# Side-chain chemistry of a minibinder against a DUF86 protein

The site on this target, a DUF86 domain-containing protein, mixes nonpolar side chains with acidic and basic ones across helices and loops. A binder has to cover the nonpolar surface while offering partners to the polar groups it shields from water.

Target sequence: MSDRDERSLREIVRLCDNGTRLAGRGHEWFVSDELNTPGLAAESIIIKIGENVARLSDETIVANPQVPWSSIKRMRDRLAHHYEATDYDAVWATLSADLPRVRAAIASLLAE

Starting 72-residue minibinder: GYYIFNVEISEEYRKWIEEHPEEYSKERSALLNKKKKEAGNPISKFAFFNPIYDEILDEVEREMSEEFKASQ

Predicted structure:
Amino acid sequence: MSDRDERSLREIVRLCDNGTRLAGRGHEWFVSDELNTPGLAAESIIIKIGENVARLSDETIVANPQVPWSSIKRMRDRLAHHYEATDYDAVWATLSADLPRVRAAIASLLAE
Amino acid sequence: GYYIFNVEISEEYRKWIEEHPEEYSKERSALLNKKKKEAGNPISKFAFFNPIYDEILDEVEREMSEEFKASQ
Repeated sequence: MSDRDERSLREIVRLCDNGTRLAGRGHEWFVSDELNTPGLAAESIIIKIGENVARLSDETIVANPQVPWSSIKRMRDRLAHHYEATDYDAVWATLSADLPRVRAAIASLLAE
Repeated sequence: GYYIFNVEISEEYRKWIEEHPEEYSKERSALLNKKKKEAGNPISKFAFFNPIYDEILDEVEREMSEEFKASQ
């Protein structure tokens, strides 16, 4: 695994941790903001995670099939679709349920 | 061809979406919410890693594309 791939993987962990902090403020806060600041932040986190996965070498992807790489890329693609109004119920569910699983898989890979 | 998620759409439908984005978005949101309610417990089923949510998204786009086609 290259140093570049390791840096991308560590960035994914950081982004997951930011998502956990965001979710930790609660669903009521998440849905109540008039400017949708929490929703936009969550979208950015999820999109950036997918971008970091896209930077990974094929070698790293192939060597670690236990990580749900295609699900992570699809997660980003769903948010980037420009004809679709964002489903913020799905964003919240992803933030609160999926990101901890992504974090665990990537952190396990980084641990020797 | 032209795609929304995994659903192939016609050039005519793609142009209609581009010309009527607010109508498309409103119709899509209404159908999506209906299907989410029909599927039961929505929050855990609607995380992006959940294959049920993927199926609902594709079903929504397929139904809307077919309704447009039938109206031509």

Every structure described here, and every gain or loss in binding, is a computational estimate rather than a measurement. Each mutant is built on the current lead, initially the starting design, and all substitutions are in the binder.

## 1. F46M/A47K

Bearing F46M/A47K, the binder is predicted to bind less strongly. These neighbouring loop positions trade an aromatic ring for a flexible thioether and a methyl group for a long, positive side chain. Neither this mutant nor the start can be placed reliably on the target, so contacts offer no explanation.

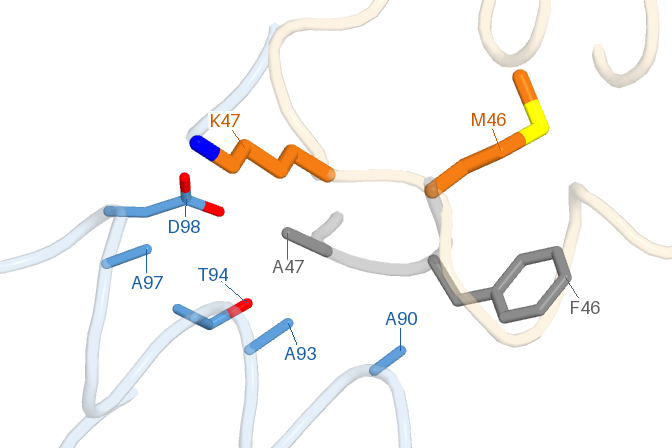
F46M/A47K beside target Ala90, Ala93, Thr94 and Asp98, with old side chains gray, new ones orange and target residues blue. Each close-up shows one of several predicted models, with close polar atoms joined by dashes; the text follows the consensus of the predictions, so the two can differ.

## 2. R28Y/S29L

Judged against the start, the R28Y/S29L mutant's predicted hold is far firmer, and it becomes the current lead. The binder now adopts a defined pose, with Tyr28 and Leu29 of helix 2 resting on target Ala85 and Asp87, respectively. Less polar side chains plausibly help the helix settle on this target loop, although their separate effects are unknown.

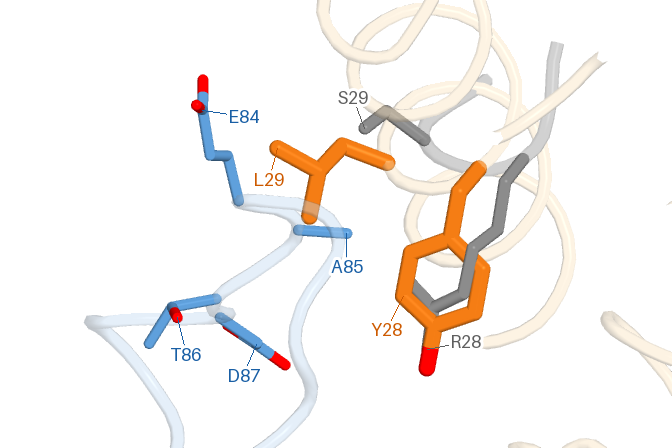
R28Y/S29L beside target Glu84, Ala85, Thr86 and Asp87.

## 3. F49P/Y53E

With F49P/Y53E, the modelled complex seems far more loosely bound. In the lead, binder loop residue Phe49 fills a largely nonpolar patch formed by target Pro68, Ser71, Ile72, Met75, Asp98 and Val102. Tyr53, in binder helix 3, hydrogen-bonds to target Asp87 and touches Ala90. With both rings gone, no dependable pose remains, and either loss could be responsible.

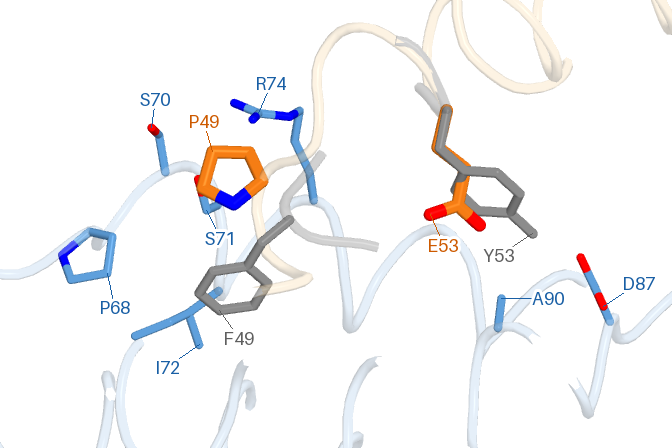
F49P/Y53E laid onto the earlier pose, near target Pro68, Ile72, Asp87 and Ala90.

## 4. L29Q

Bearing L29Q, the binder is expected to bind much less strongly. In helix 2, glutamine exchanges leucine's packing against target Asp87 for hydrogen bonds to the backbone of Ala85 and Thr86. Binder Ile4 and Tyr24 also leave target Tyr83. The new bonds apparently fail to repay the lost packing and the cost of taking an amide out of water.

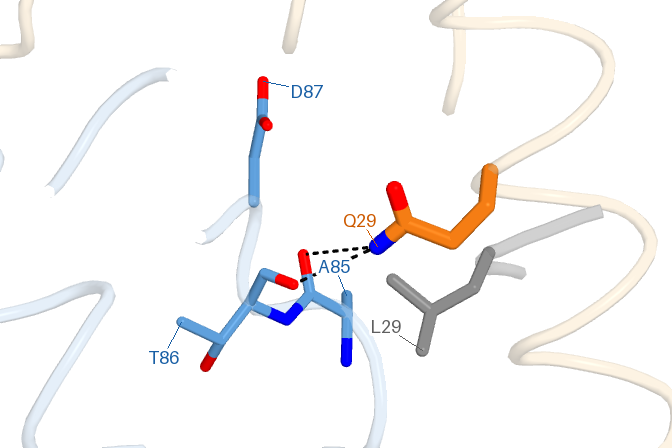
L29Q beside target Ala85, Thr86 and Asp87.

## 5. S25W/L57Q

Against the current lead, the S25W/L57Q mutant's computed hold is far looser. In helix 2, Trp25 reaches target Arg78 and His81 but gives up serine's hydrogen bond to the Glu84 backbone. In helix 3, Gln57 hydrogen-bonds to target Arg74, whereas leucine lies against Arg78. The whole binder shifts, so the loss may extend beyond these local exchanges.

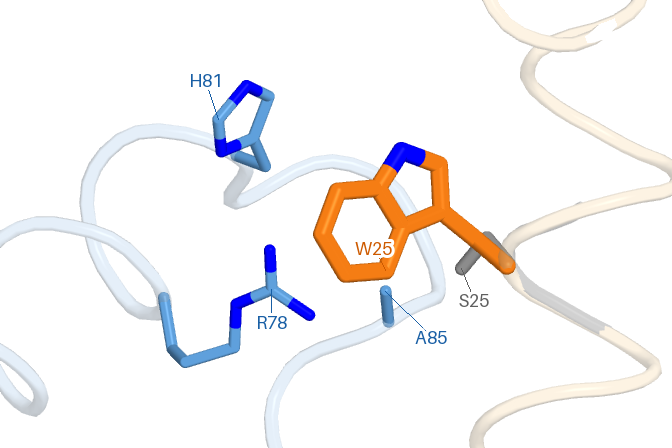
S25W near target Arg78, His81 and Ala85, with the old binder laid onto the new pose.

## 6. F48Q

With F48Q, the predicted complex seems much more loosely bound. Binder loop residue Phe48 nestles among target Met75, Arg78, Leu79, Ala90 and Val91, while its backbone hydrogen-bonds to Thr94. Glutamine leaves the binder without a convincing placement, suggesting that the ring is a hydrophobic anchor.

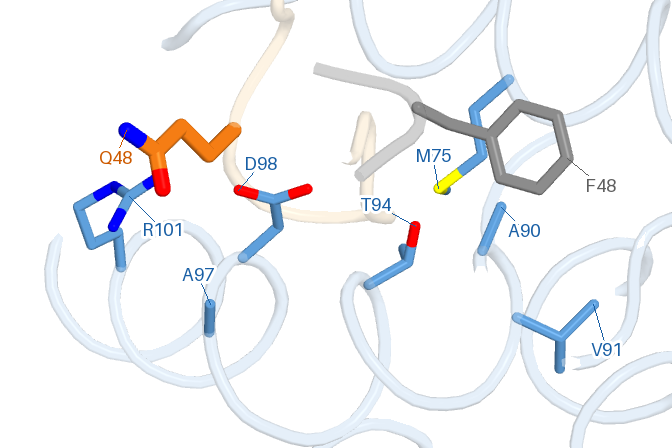
F48Q laid onto the earlier pose, near target Met75, Ala90, Val91 and Thr94.

## 7. A47Y

Carrying A47Y, the binder is predicted to bind less strongly. The loop tyrosine keeps alanine's contact with target Ala93 and adds Ala90. However, binder Phe48 moves away from target Arg78, Leu79 and Ala90 toward Ser71, Ile72 and Asp98. The added bulk may disturb how the loop sits.

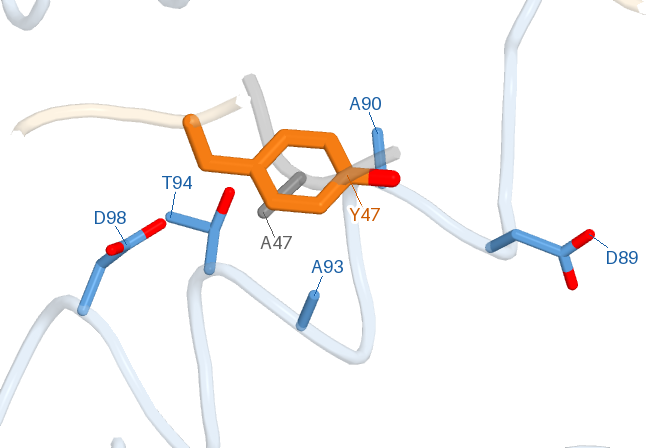
A47Y beside target Ala90, Ala93 and Thr94.

## 8. I4L/I43M

Compared with the current lead, the I4L/I43M mutant's modelled hold is looser. Binder loop residues Ile4 and Ile43 lie against target Tyr83 and Asp89, respectively, and neither replacement keeps a lasting contact. Both remain hydrophobic, so shape may matter at one or both positions.

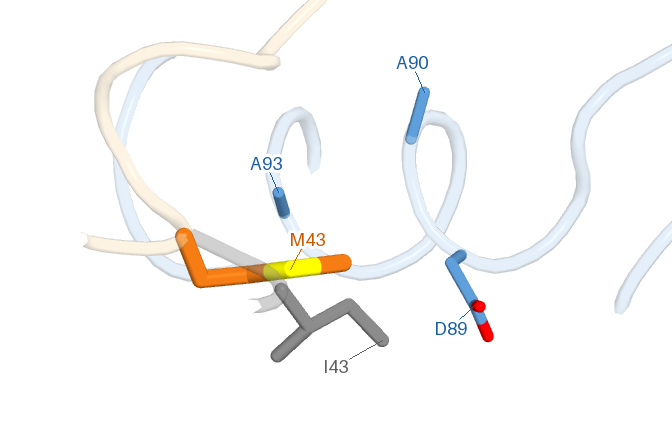
I43M beside target Asp89, Ala90 and Ala93.

## 9. E18W/L57W

With E18W/L57W, the computed complex seems far more loosely bound. Trp18 in helix 1 loses glutamate's glancing contact with target Tyr83. Binder Trp57 stays on target Arg78, reaches Ala90 and hydrogen-bonds to Asp87, but binder Ile4, Ser25 and Phe48 lose packing. Fitting a large indole here may cost more than it gains.

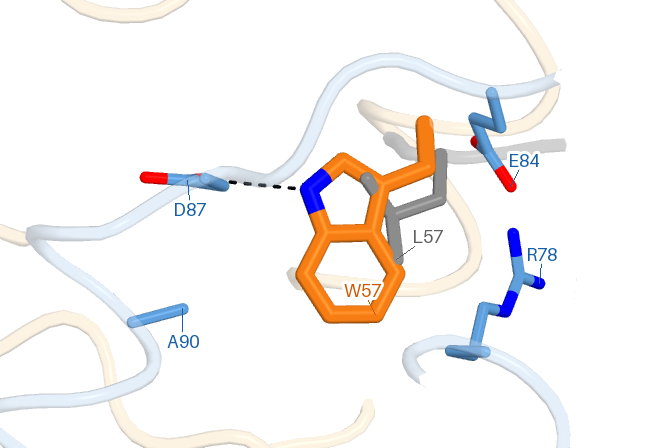
L57W beside target Arg78, Asp87 and Ala90.

## 10. N6R/Y28M

Bearing N6R/Y28M, the binder is expected to bind less strongly. Binder loop residue Asn6 only grazes target Arg78, whereas arginine brings a positive charge up against Arg74. Binder Met28 merely brushes target Ala85, where tyrosine packs, and the pose shifts. Repulsion and poorer packing could both contribute.

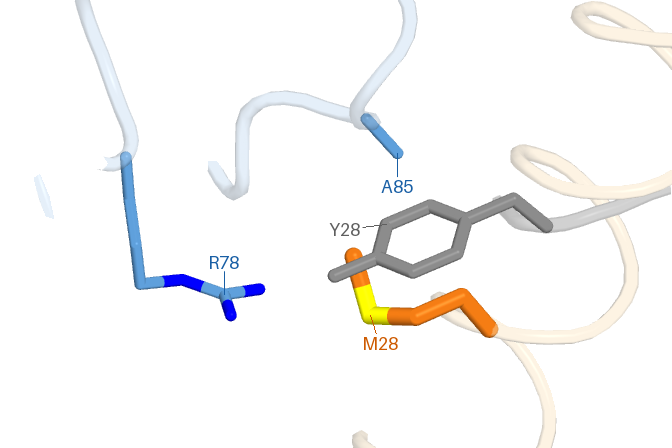
Y28M beside target Arg78 and Ala85.

## 11. I17F/F49H

Judged against the current lead, the I17F/F49H mutant's predicted hold is looser. In helix 1, Phe17 gives up isoleucine's packing on target Tyr83 and hardly reaches Glu84. Binder His49, more polar than phenylalanine, only skims target Pro68 and Ser71. Either retreat could explain the result.

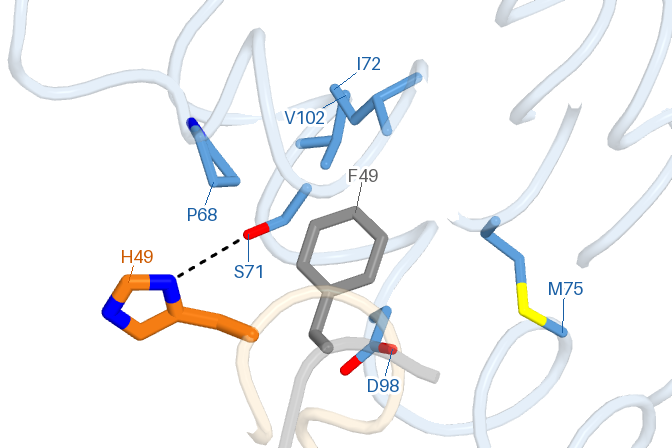
F49H beside target Pro68, Ser71, Ile72 and Met75.

## 12. F5R

With F5R, the modelled complex seems far more loosely bound. Binder loop residue Phe5 lies across target Asp77 and Arg78, and arginine instead puts like charge beside Arg78. That target residue also loses its salt bridge to binder Asp58. An aromatic face can pair favourably with arginine, whereas another cation probably repels it.

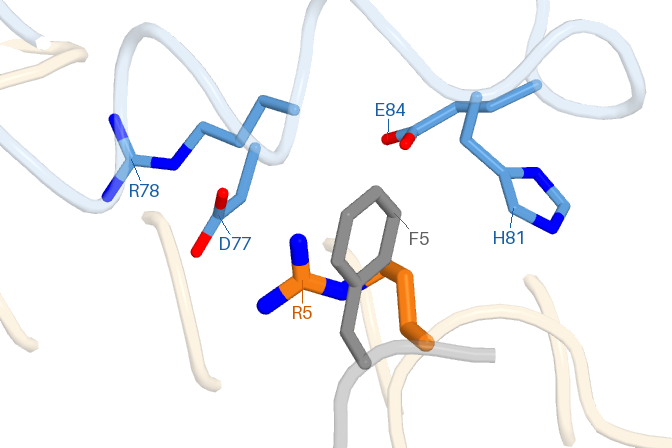
F5R beside target Asp77 and Arg78.

## 13. F5R/F49I

Carrying F5R/F49I, the binder is predicted to bind much less strongly. Binder Arg5 has no stable target partner, and Ile49 retains only target Ser71 from the patch that phenylalanine covers. Since F5R alone gives a large decline, the share due to F49I is unclear.

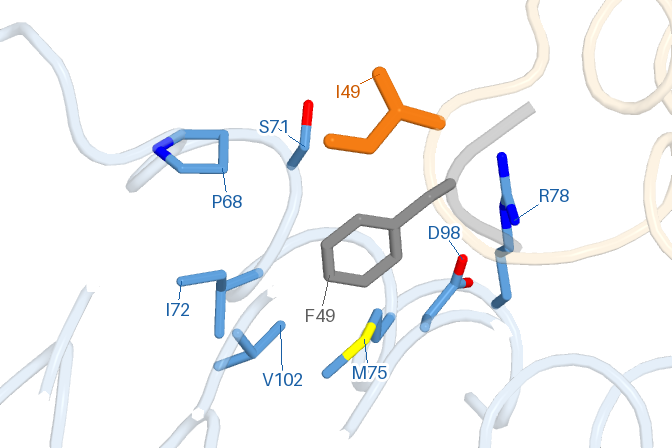
F49I beside target Pro68, Ser71, Ile72 and Met75.

## 14. F46G

Against the current lead, the F46G mutant's computed hold is firmer, and the substitution is carried forward. In this binder loop, phenylalanine only grazes target Ala90, and glycine lightly touches Ala93, Thr94 and Asp98. Elsewhere, binder Lys36 gains a salt bridge to target Asp89, and binder Tyr24 and Leu29 meet target His82 and Ala85, respectively.

Binder Phe48 leaves target Arg78, Leu79 and Ala90, as it does with A47Y, so that departure alone cannot explain the gain. Glycine's flexibility may let the loop reseat with less strain.

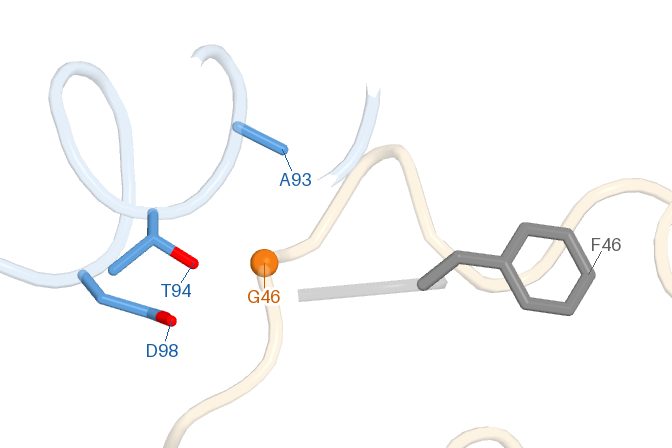
F46G near target Ala93, Thr94 and Asp98, with the old binder laid onto the new pose.

## 15. I4T/D54P

With I4T/D54P, the predicted complex is probably more loosely bound. Binder Thr4 loses the contact that isoleucine now makes with target His82. In helix 3, Pro54 cannot keep aspartate's salt bridge to target Arg74, and it may also distort the helix.

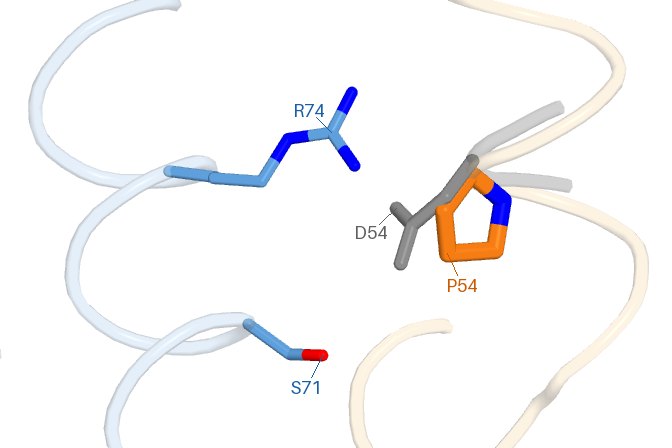
D54P beside target Ser71 and Arg74.

## 16. L29N

Bearing L29N, the binder is expected to bind far less strongly. Asparagine touches target Ala85 as leucine does, so the local contact explains little. Farther away, binder Phe5 leaves target Arg78 and His82, and binder Tyr24 loses its hydrogen bond to that histidine. Together with L29Q, this suggests that a nonpolar residue here helps keep the wider interface aligned.

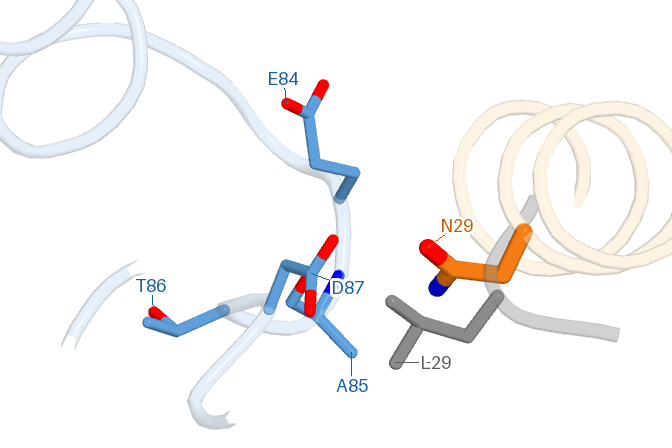
L29N beside target Glu84, Ala85, Thr86 and Asp87.

## 17. E18D/E61D

Compared with the current lead, the E18D/E61D mutant's modelled hold is firmer, and both substitutions are kept. Each shortens an acid by one methylene. In helix 1, Asp18 turns a faint contact with target Tyr83 into a hydrogen bond. In helix 3, Asp61 swaps a hydrogen bond to target His82 for a salt bridge to Arg78. Better carboxylate placement is a likely cause, though neither change is tested alone.

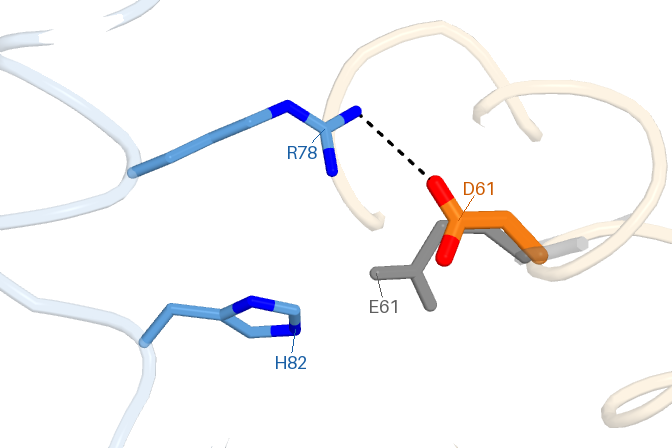
E61D beside target Arg78 and His82.

## 18. Y24H/L57E

With Y24H/L57E, the computed complex seems more loosely bound. In helix 2, His24 loses tyrosine's hydrogen bond and packing with target His82. Binder Glu57 forms salt bridges to target Arg74 and Arg78, but binder Lys36 loses its bridge to target Asp89. The new charge pairs apparently do not offset these losses.

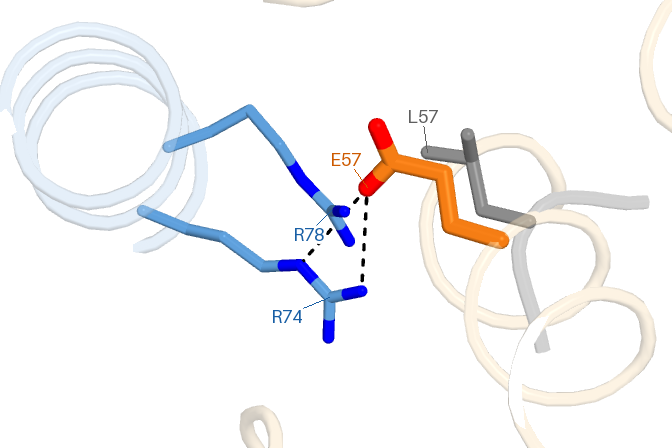
L57E beside target Arg74 and Arg78.

## What the target wants

The best design overall carries E18D/R28Y/S29L/F46G/E61D and is predicted to bind far more strongly than the start, with a confidently modelled interface.

Final sequence: GYYIFNVEISEEYRKWIDEHPEEYSKEYLALLNKKKKEAGNPISKGAFFNPIYDEILDEVDREMSEEFKASQ

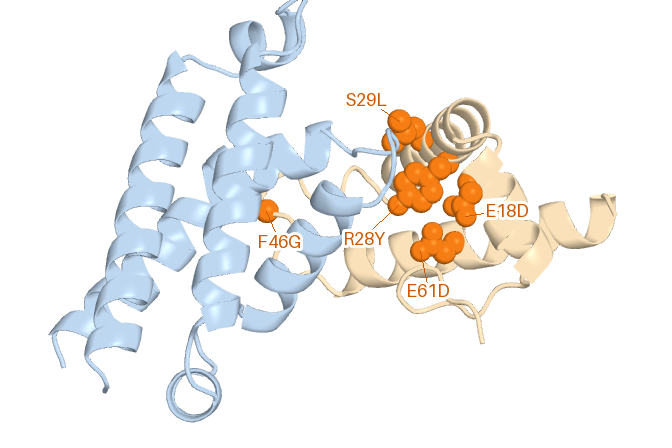
The final complex, with the target pale blue, the binder pale orange and side chains that differ from the start as orange spheres.

The predictions favor an aromatic binder loop, with glycine at 46 and alanine rather than tyrosine at 47. Binder Phe48 ends up on the target patch around Ile72, Met75 and Val102 that Phe49 covers in the earlier lead, while Phe49 lies on target Gln66, Val67 and Pro68.

Along the target loop around His82 and Ala85, they favor nonpolar Leu29 in the binder, accompanied by Tyr24 and Tyr28. Target Arg74 and Arg78 are met by binder acids Asp54, Asp58 and Asp61, with binder Phe5 and Leu57 packed against Arg78. Binder Asp18 hydrogen-bonds to target Tyr83, and binder Lys36 pairs with target Asp87 and Asp89.

Single substitutions give the clearest predicted warnings: avoid amide side chains at binder positions 29 and 48, arginine at 5 and a bulky ring at 47. More generally, the predictions disfavor adding a hydrogen bond or salt bridge at the expense of established packing.